Variants of a minibinder against an actinomycete transcriptional regulator

The surface this binder covered ran from a threonine-rich helix onto neighbouring strands and a loop, with tyrosine and methionine side chains to pack against and several arginines around them. The target was a predicted transcriptional regulator from Actinomycetes, and the binder was a helical protein of 91 residues.

Target sequence: MPRLGPLEAAIMDVLWSSDGPLTVREVIDRMHGRRALAYTTVMTVLTNLYRKDMVEREPAGRAYRYRPSVSREEAAAASLREVLDASSDPRSVLMHFAETASDEESTILRDGLARRSQQP

Starting binder sequence: SDDEEELRAAIAGLKLFLNLLNKSESGEIDQEVVDNEQDYIAEDLEERIEKFLGRDSRLMRRIRRLARSDPETFFRETKELVRELIRELER

Structure prediction before any mutation:
């Protein structure tokens, strides 16, 4: 699966909500509502997220600690890109979004486009 | 039942772990993780075997022996143990 499955998404939410990197055990402890998550299951998912460049890891004794390599906002922006890439008519999607943007959203978009112009 | 759904989830998790172990043979991904976390992995597998097959099962004796082995032996033999565990849980 090139996309985040439900368990992967839940684990990323735990990591994004944390102040620092977490071990497998610490992730399990913070996953409320998931009673019987096995250590090897969470370890495997974190390893797969590492292979997808979604998390970084560092040794912590006899285990690894994991942290996100992308922000929640960066992951969300990537999801928007995927919606556009999958659309049969991305021009119309962008135009409709722009036409319905709030004044605040329009200001943010203009600022983002200005930064993209690579002002030296 | 709730037990059947729990068993299905356990099998799926073991298959995911087995896939990780198989990819580690390339040396690129995850042998370092398995080597560093041997005690935690062994404990997890012991808990699953006890829960579904019982404390006196053949696989319980096998995993307890493997837990004390060197990391290379543990890595190699755990793949076969996980395959067999999956087969036992699937009937």

The binder's first helix lay against target T40, M43, T44 and T47, and its second reached from target Y64 and R62 across to Y39 and T40. All structures and outcomes were computed rather than measured, each effect coming from a comparison of predicted interfaces. Every mutant was made from the incumbent, the best design up to that point.

L16E changed a leucine in the binder's first helix that rested on target T44. Relative to the starting design, the predicted affinity was lowered. The mutant could not be placed reliably on the target, so any explanation is tentative, but a carboxylate probably paid to shed water where leucine had packed easily.

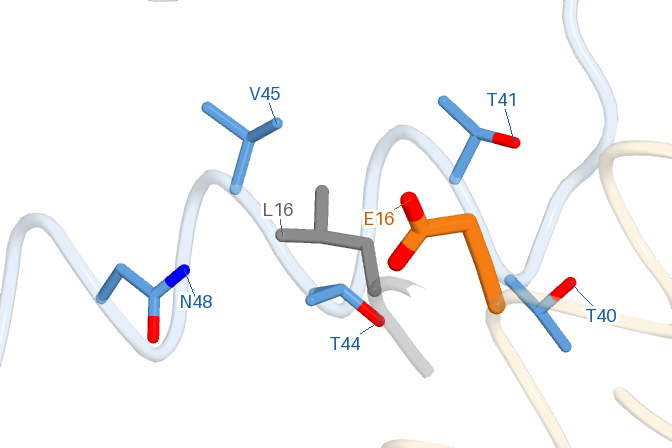
Binder change L16E, with the old side chain gray, the new one orange, and target residues including T40, T41 and T44 blue. Here and below, any dashes link polar atoms that lie close in one sampled model; the text follows the consensus of the predictions, so the two can differ.

N36I replaced an asparagine in the second helix that touched target R62. This mutant was expected to bind more tightly than the incumbent, and it took its place. The isoleucine kept R62 and also reached target A63 and Y64, suggesting that this patch offered nonpolar surface the amide had left unused.

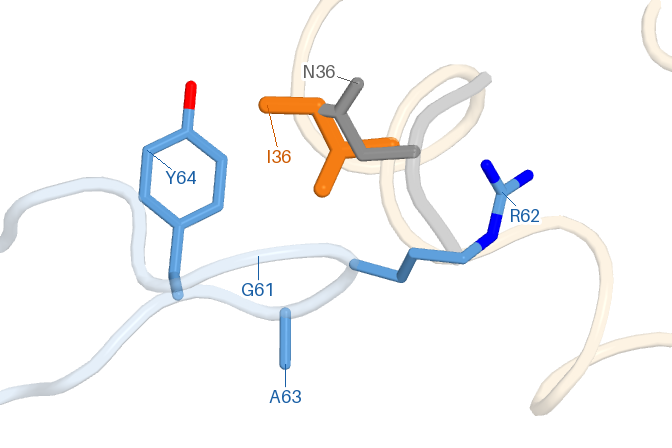
Binder change N36I beside target R62, A63 and Y64.

E37Q altered a second-helix glutamate that hydrogen-bonded to target Y39 and the backbone of Y64, while lying against Y39, M43 and A63. The mutant was predicted to be a far weaker binder than the incumbent, and its placement was uncertain. Glutamine has nearly the same shape, so the lost negative charge may have mattered near the target's arginines.

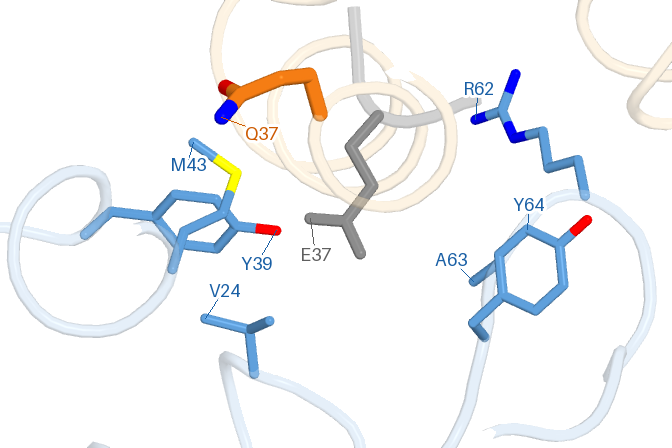
Binder change E37Q among target Y39, M43, A63 and Y64.

D44L removed a second-helix aspartate that sat against target A38, Y39 and T40, hydrogen-bonding to T40 and the backbone of Y39. With this change, the binder was predicted to bind far less avidly. No dependable arrangement emerged. Aspartate is well suited to accepting hydrogen bonds at the start of a helix, as it seemed to do for the target here, and a leucine side chain cannot.

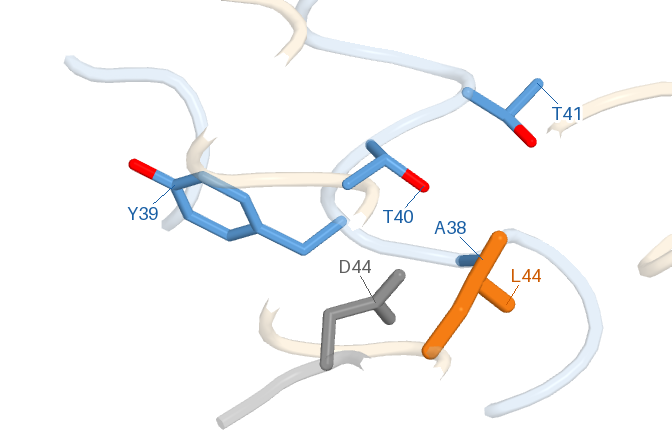
Binder change D44L, laid onto the incumbent's pose beside target A38, Y39 and T40.

Y40V shortened a second-helix tyrosine that leaned on target Y39. The modelled complex seemed more loosely bound. Valine still touched Y39, but binder L16 lost its contact with target T44. A short, beta-branched side chain with no polar group may have fitted less well and shifted the binder's seating.

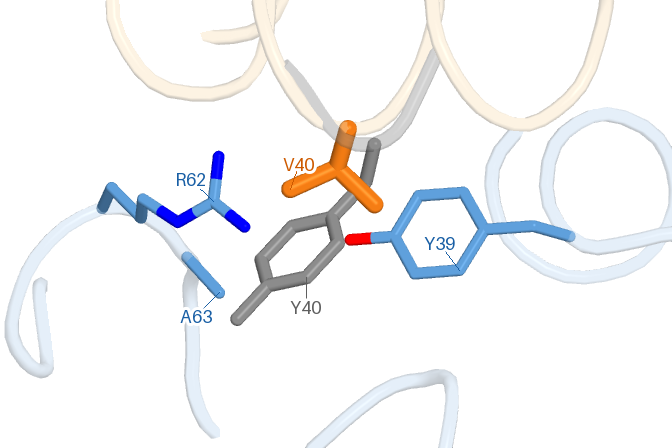
Binder change Y40V near target Y39, R62 and A63.

L16P and E32D came together, changing the leucine on target T44 and a second-helix glutamate that touched and hydrogen-bonded to target Y64. By prediction, the mutant bound less avidly than the incumbent. Its position on the target was unresolved. Proline could have disrupted the first helix and aspartate could have fallen short of Y64, but their effects were not separated.

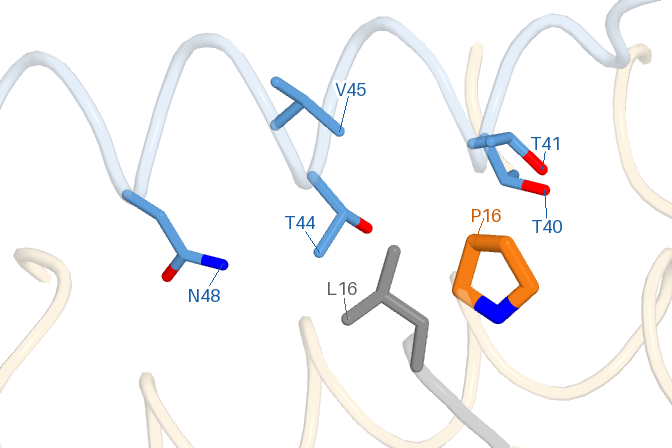
Binder change L16P, laid onto the incumbent's pose near target T41, T44 and V45.

M60A trimmed a methionine in the binder's third helix that had no consistent contact with the target. The computed affinity rose, and the change was carried forward with N36I. Alanine also stayed clear of the interface, but binder Y40 gained target R62, while binder R48 gained target A38 and lost its hydrogen bond to T41. The helices may have settled differently, though the contacts did not establish a cause.

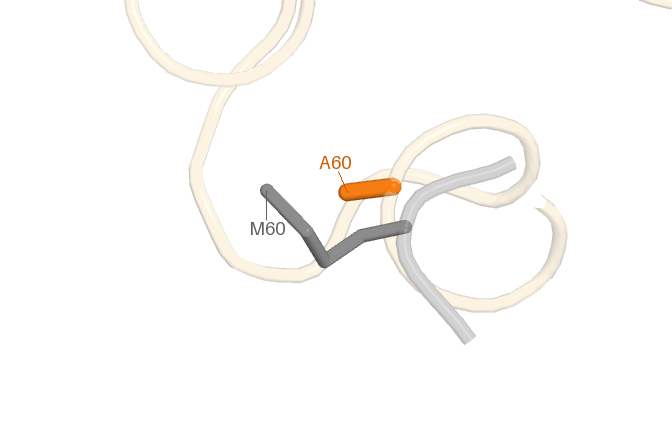
Binder change M60A, with no target residue close enough to be drawn.

L20I changed a first-helix leucine lying against target T44 and T47. The expectation from the model was weaker binding than the incumbent's. Isoleucine touched the same residues, so the contacts did not explain the loss. Branching close to the backbone may have suited the helix less well.

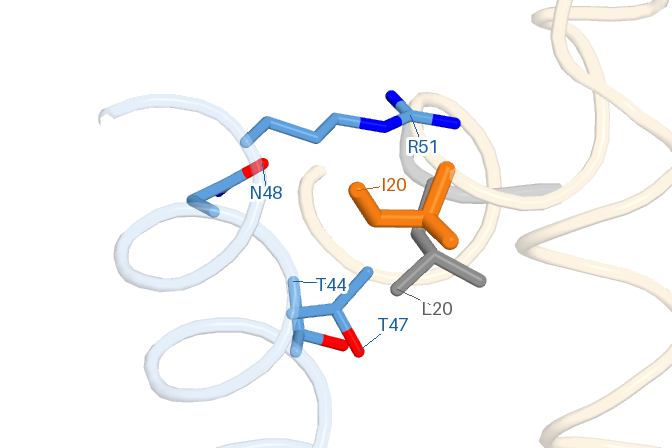
Binder change L20I beside target T44, T47 and R51.

E37Q and R48Q were combined, changing the glutamate bonded to target Y39 and the Y64 backbone, and a second-helix arginine that touched target A38. This mutant was predicted to be a stronger binder, and it became the incumbent. Binder Q37 kept the hydrogen bond to target Y39 and lay against Y39, M43 and Y64. Binder Q48 hydrogen-bonded to target T40, and binder L20 gained target M43.

E37Q had done badly on its own, so its effect evidently depended on context. Removing the arginine as well preserved the binder's net charge, which may have mattered against this basic surface. However, M60A was also now present and R48Q was never tried alone, so the gain belonged to the pair in this background.

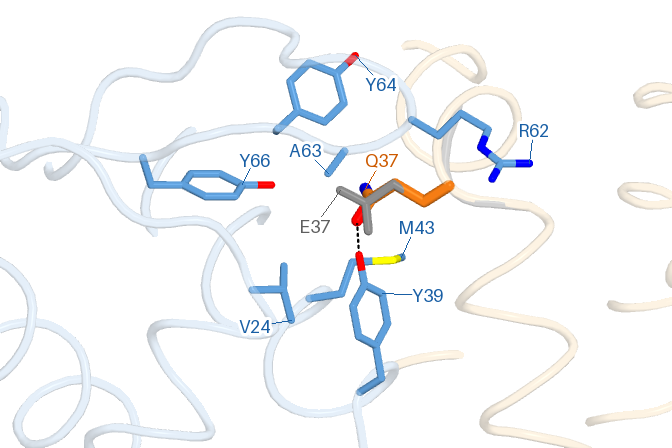
Binder change E37Q among target Y39, M43, Y64 and Y66.

L16Q and F17H changed adjacent first-helix residues, the leucine on target T44 and a phenylalanine covering target T40 and M43. With both, the binder was expected to bind far less avidly. It found no reliable seat on the target. Making this nonpolar patch more polar probably spoiled its packing, although neither change could be blamed individually.

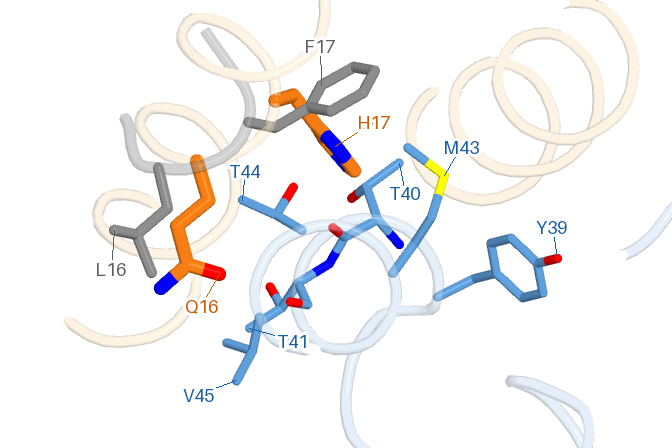
Binder changes L16Q and F17H, laid onto the incumbent's pose against target T40, M43 and T44.

L45E replaced a second-helix leucine that touched target T40. The predicted complex seemed far more loosely bound, with no trustworthy geometry. A likely cost was partly burying a charge next to binder D44, which was already acidic.

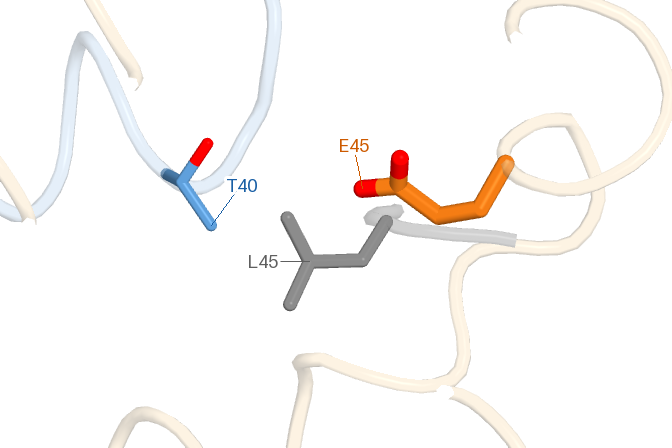
Binder change L45E, laid onto the incumbent's pose beside target T40.

L20A and E32Y changed the leucine now spanning target M43, T44 and T47, and the glutamate that by then only grazed target Y64. The mutant was computed to bind less avidly than the incumbent. Alanine merely brushed T44, and tyrosine made little contact with Y64. Binder I29 gained target T44, while binder E28 lost its packing and salt bridge with target R51, and binder K23 no longer sat near that like charge. Lost leucine packing was a plausible cause, but it was not isolated.

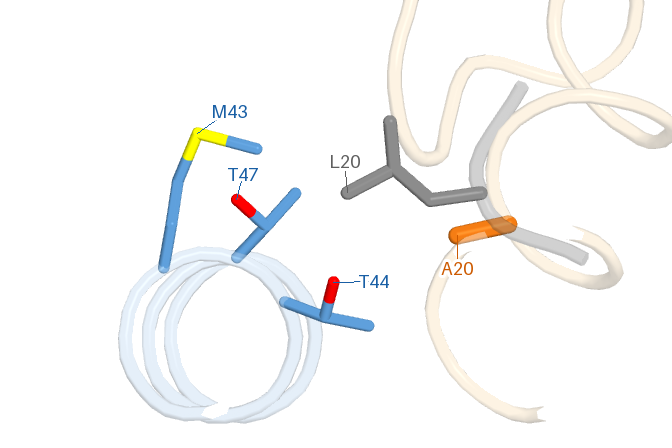
Binder change L20A beside target M43, T44 and T47.

D2E and V33A changed a first-helix aspartate with no lasting target contact and a second-helix valine resting on target Y64. This mutant was expected to bind more weakly. Binder E2 remained off the interface and A33 still touched target Y64, but binder L20 lost target M43 and binder E28 lost target R51. The smaller side chain at 33 may have let the binder shift, though D2E could have contributed.

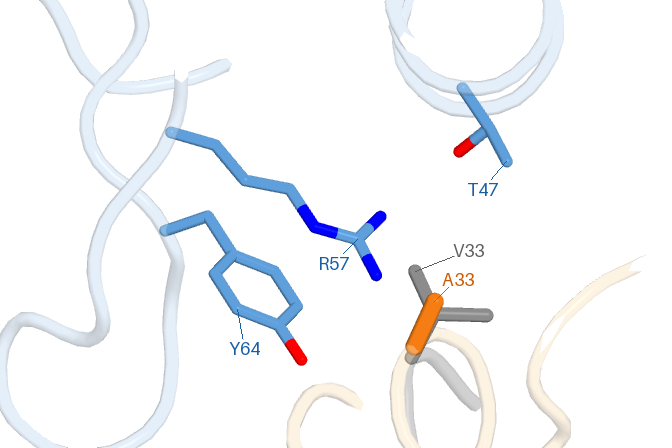
Binder change V33A near target T47, R57 and Y64.

Y40N replaced the tyrosine that now lay against target Y39 and R62. In predicted binding the mutant was about the same as the incumbent, which was retained. Asparagine touched Y39 and hydrogen-bonded to it and to the R62 backbone, although binder L20 lost target M43. These polar contacts may have compensated for the missing ring in a way valine could not.

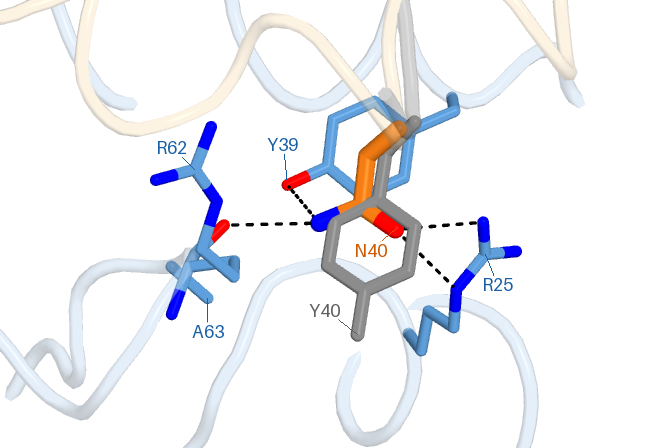
Binder change Y40N beside target Y39, R62 and A63.

I36Y and D39W changed the isoleucine on target R62, A63 and Y64, and a second-helix aspartate salt-bridged to R62. With these changes, the modelled binder bound less avidly. Tyrosine kept the isoleucine's partners and added target P59, but tryptophan scarcely reached R62. Binder L20 also lost target M43, and binder V33 lost target Y64. The wider reach apparently did not repay the lost salt bridge and packing.

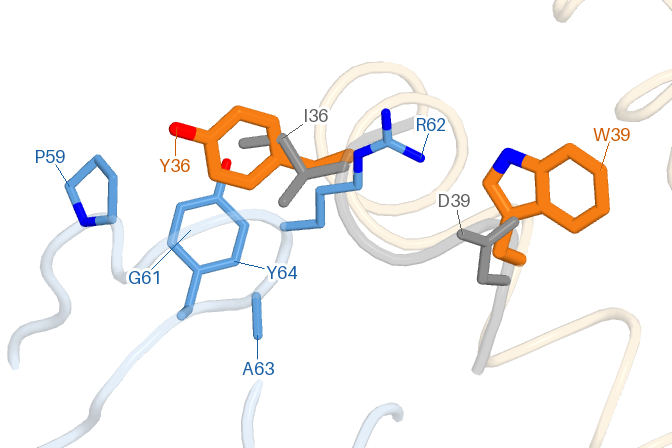
Binder changes I36Y and D39W near target P59, R62, A63 and Y64.

Q37F replaced the glutamine that hydrogen-bonded to target Y39 and nestled against M43 and Y64. The computed complex seemed far more loosely bound, and the binder's orientation was uncertain. A phenyl ring cannot make that hydrogen bond and was probably too bulky for the space.

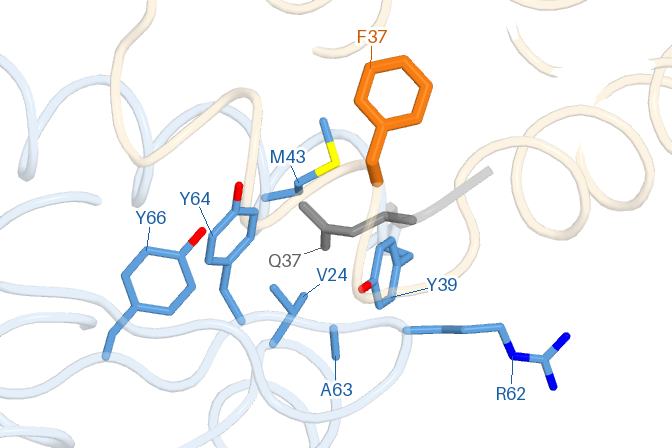
Binder change Q37F, laid onto the incumbent's pose among target Y39, M43 and Y64.

D44M changed the aspartate that now hydrogen-bonded to the backbone of target Y39 and T40 and to the T40 side chain. The mutant was predicted to bind far less avidly than the incumbent. As with leucine, no convincing placement resulted, suggesting that even a flexible nonpolar side chain could not stand in for those bonds.

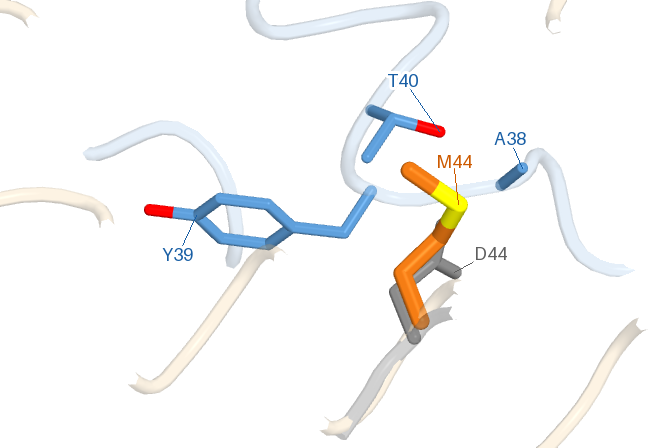
Binder change D44M, laid onto the incumbent's pose beside target A38, Y39 and T40.

G13L added a side chain to a first-helix glycine that just skimmed target T41. The predicted affinity fell sharply. Leucine did pack against T41, but it probably took up room that the binder and target helices needed to approach closely.

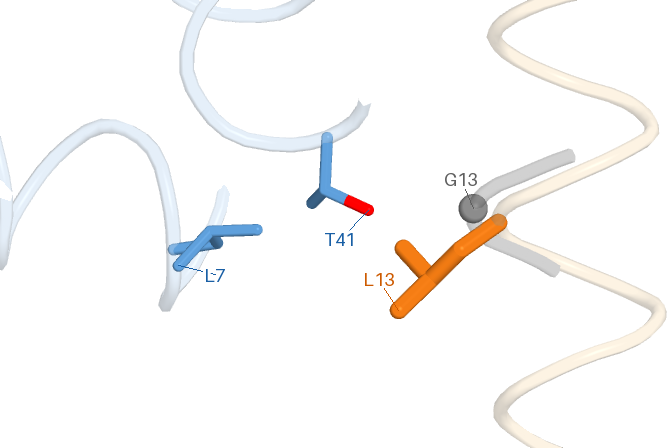
Binder change G13L near target L7 and T41.

The best design overall carried N36I, E37Q, R48Q and M60A. It ranked far above the start in predicted binding, and its interface was modelled with confidence.

Final binder sequence: SDDEEELRAAIAGLKLFLNLLNKSESGEIDQEVVDIQQDYIAEDLEEQIEKFLGRDSRLARRIRRLARSDPETFFRETKELVRELIRELER

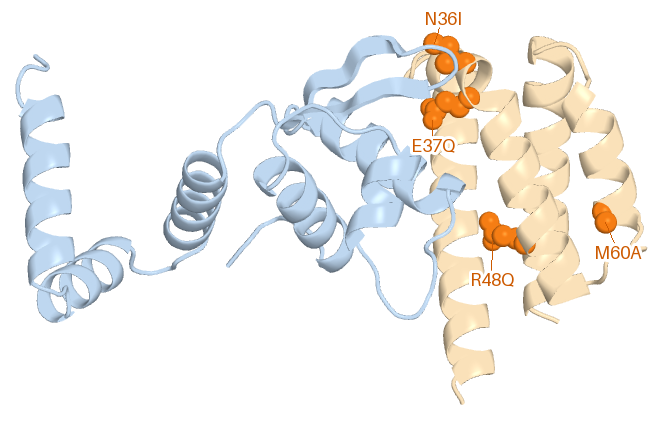
The whole final complex, with the target pale blue, the binder pale orange, and the side chains that differ from the start as orange spheres.

The predictions favored a binder with well-placed polar contacts around target Y39 and T40. That meant aspartate at binder position 44 and a hydrogen-bonding side chain at 37, where glutamine was favored only in the design also carrying Q48 and A60. Around these, they favored nonpolar packing from binder L16, F17, L20 and L45 on the target helix, and from binder V33 and I36 near target Y64, although F17 and V33 were changed only in pairs. Binder position 40 accepted tyrosine or asparagine, and the preferred design kept binder E28 and D39 paired with target R51 and R62. The predictions argued against nonpolar replacements at binder position 44, a phenyl ring at 37, negative charge at 16 or 45, beta-branching at 20 or 40, and bulk in place of the glycine at 13.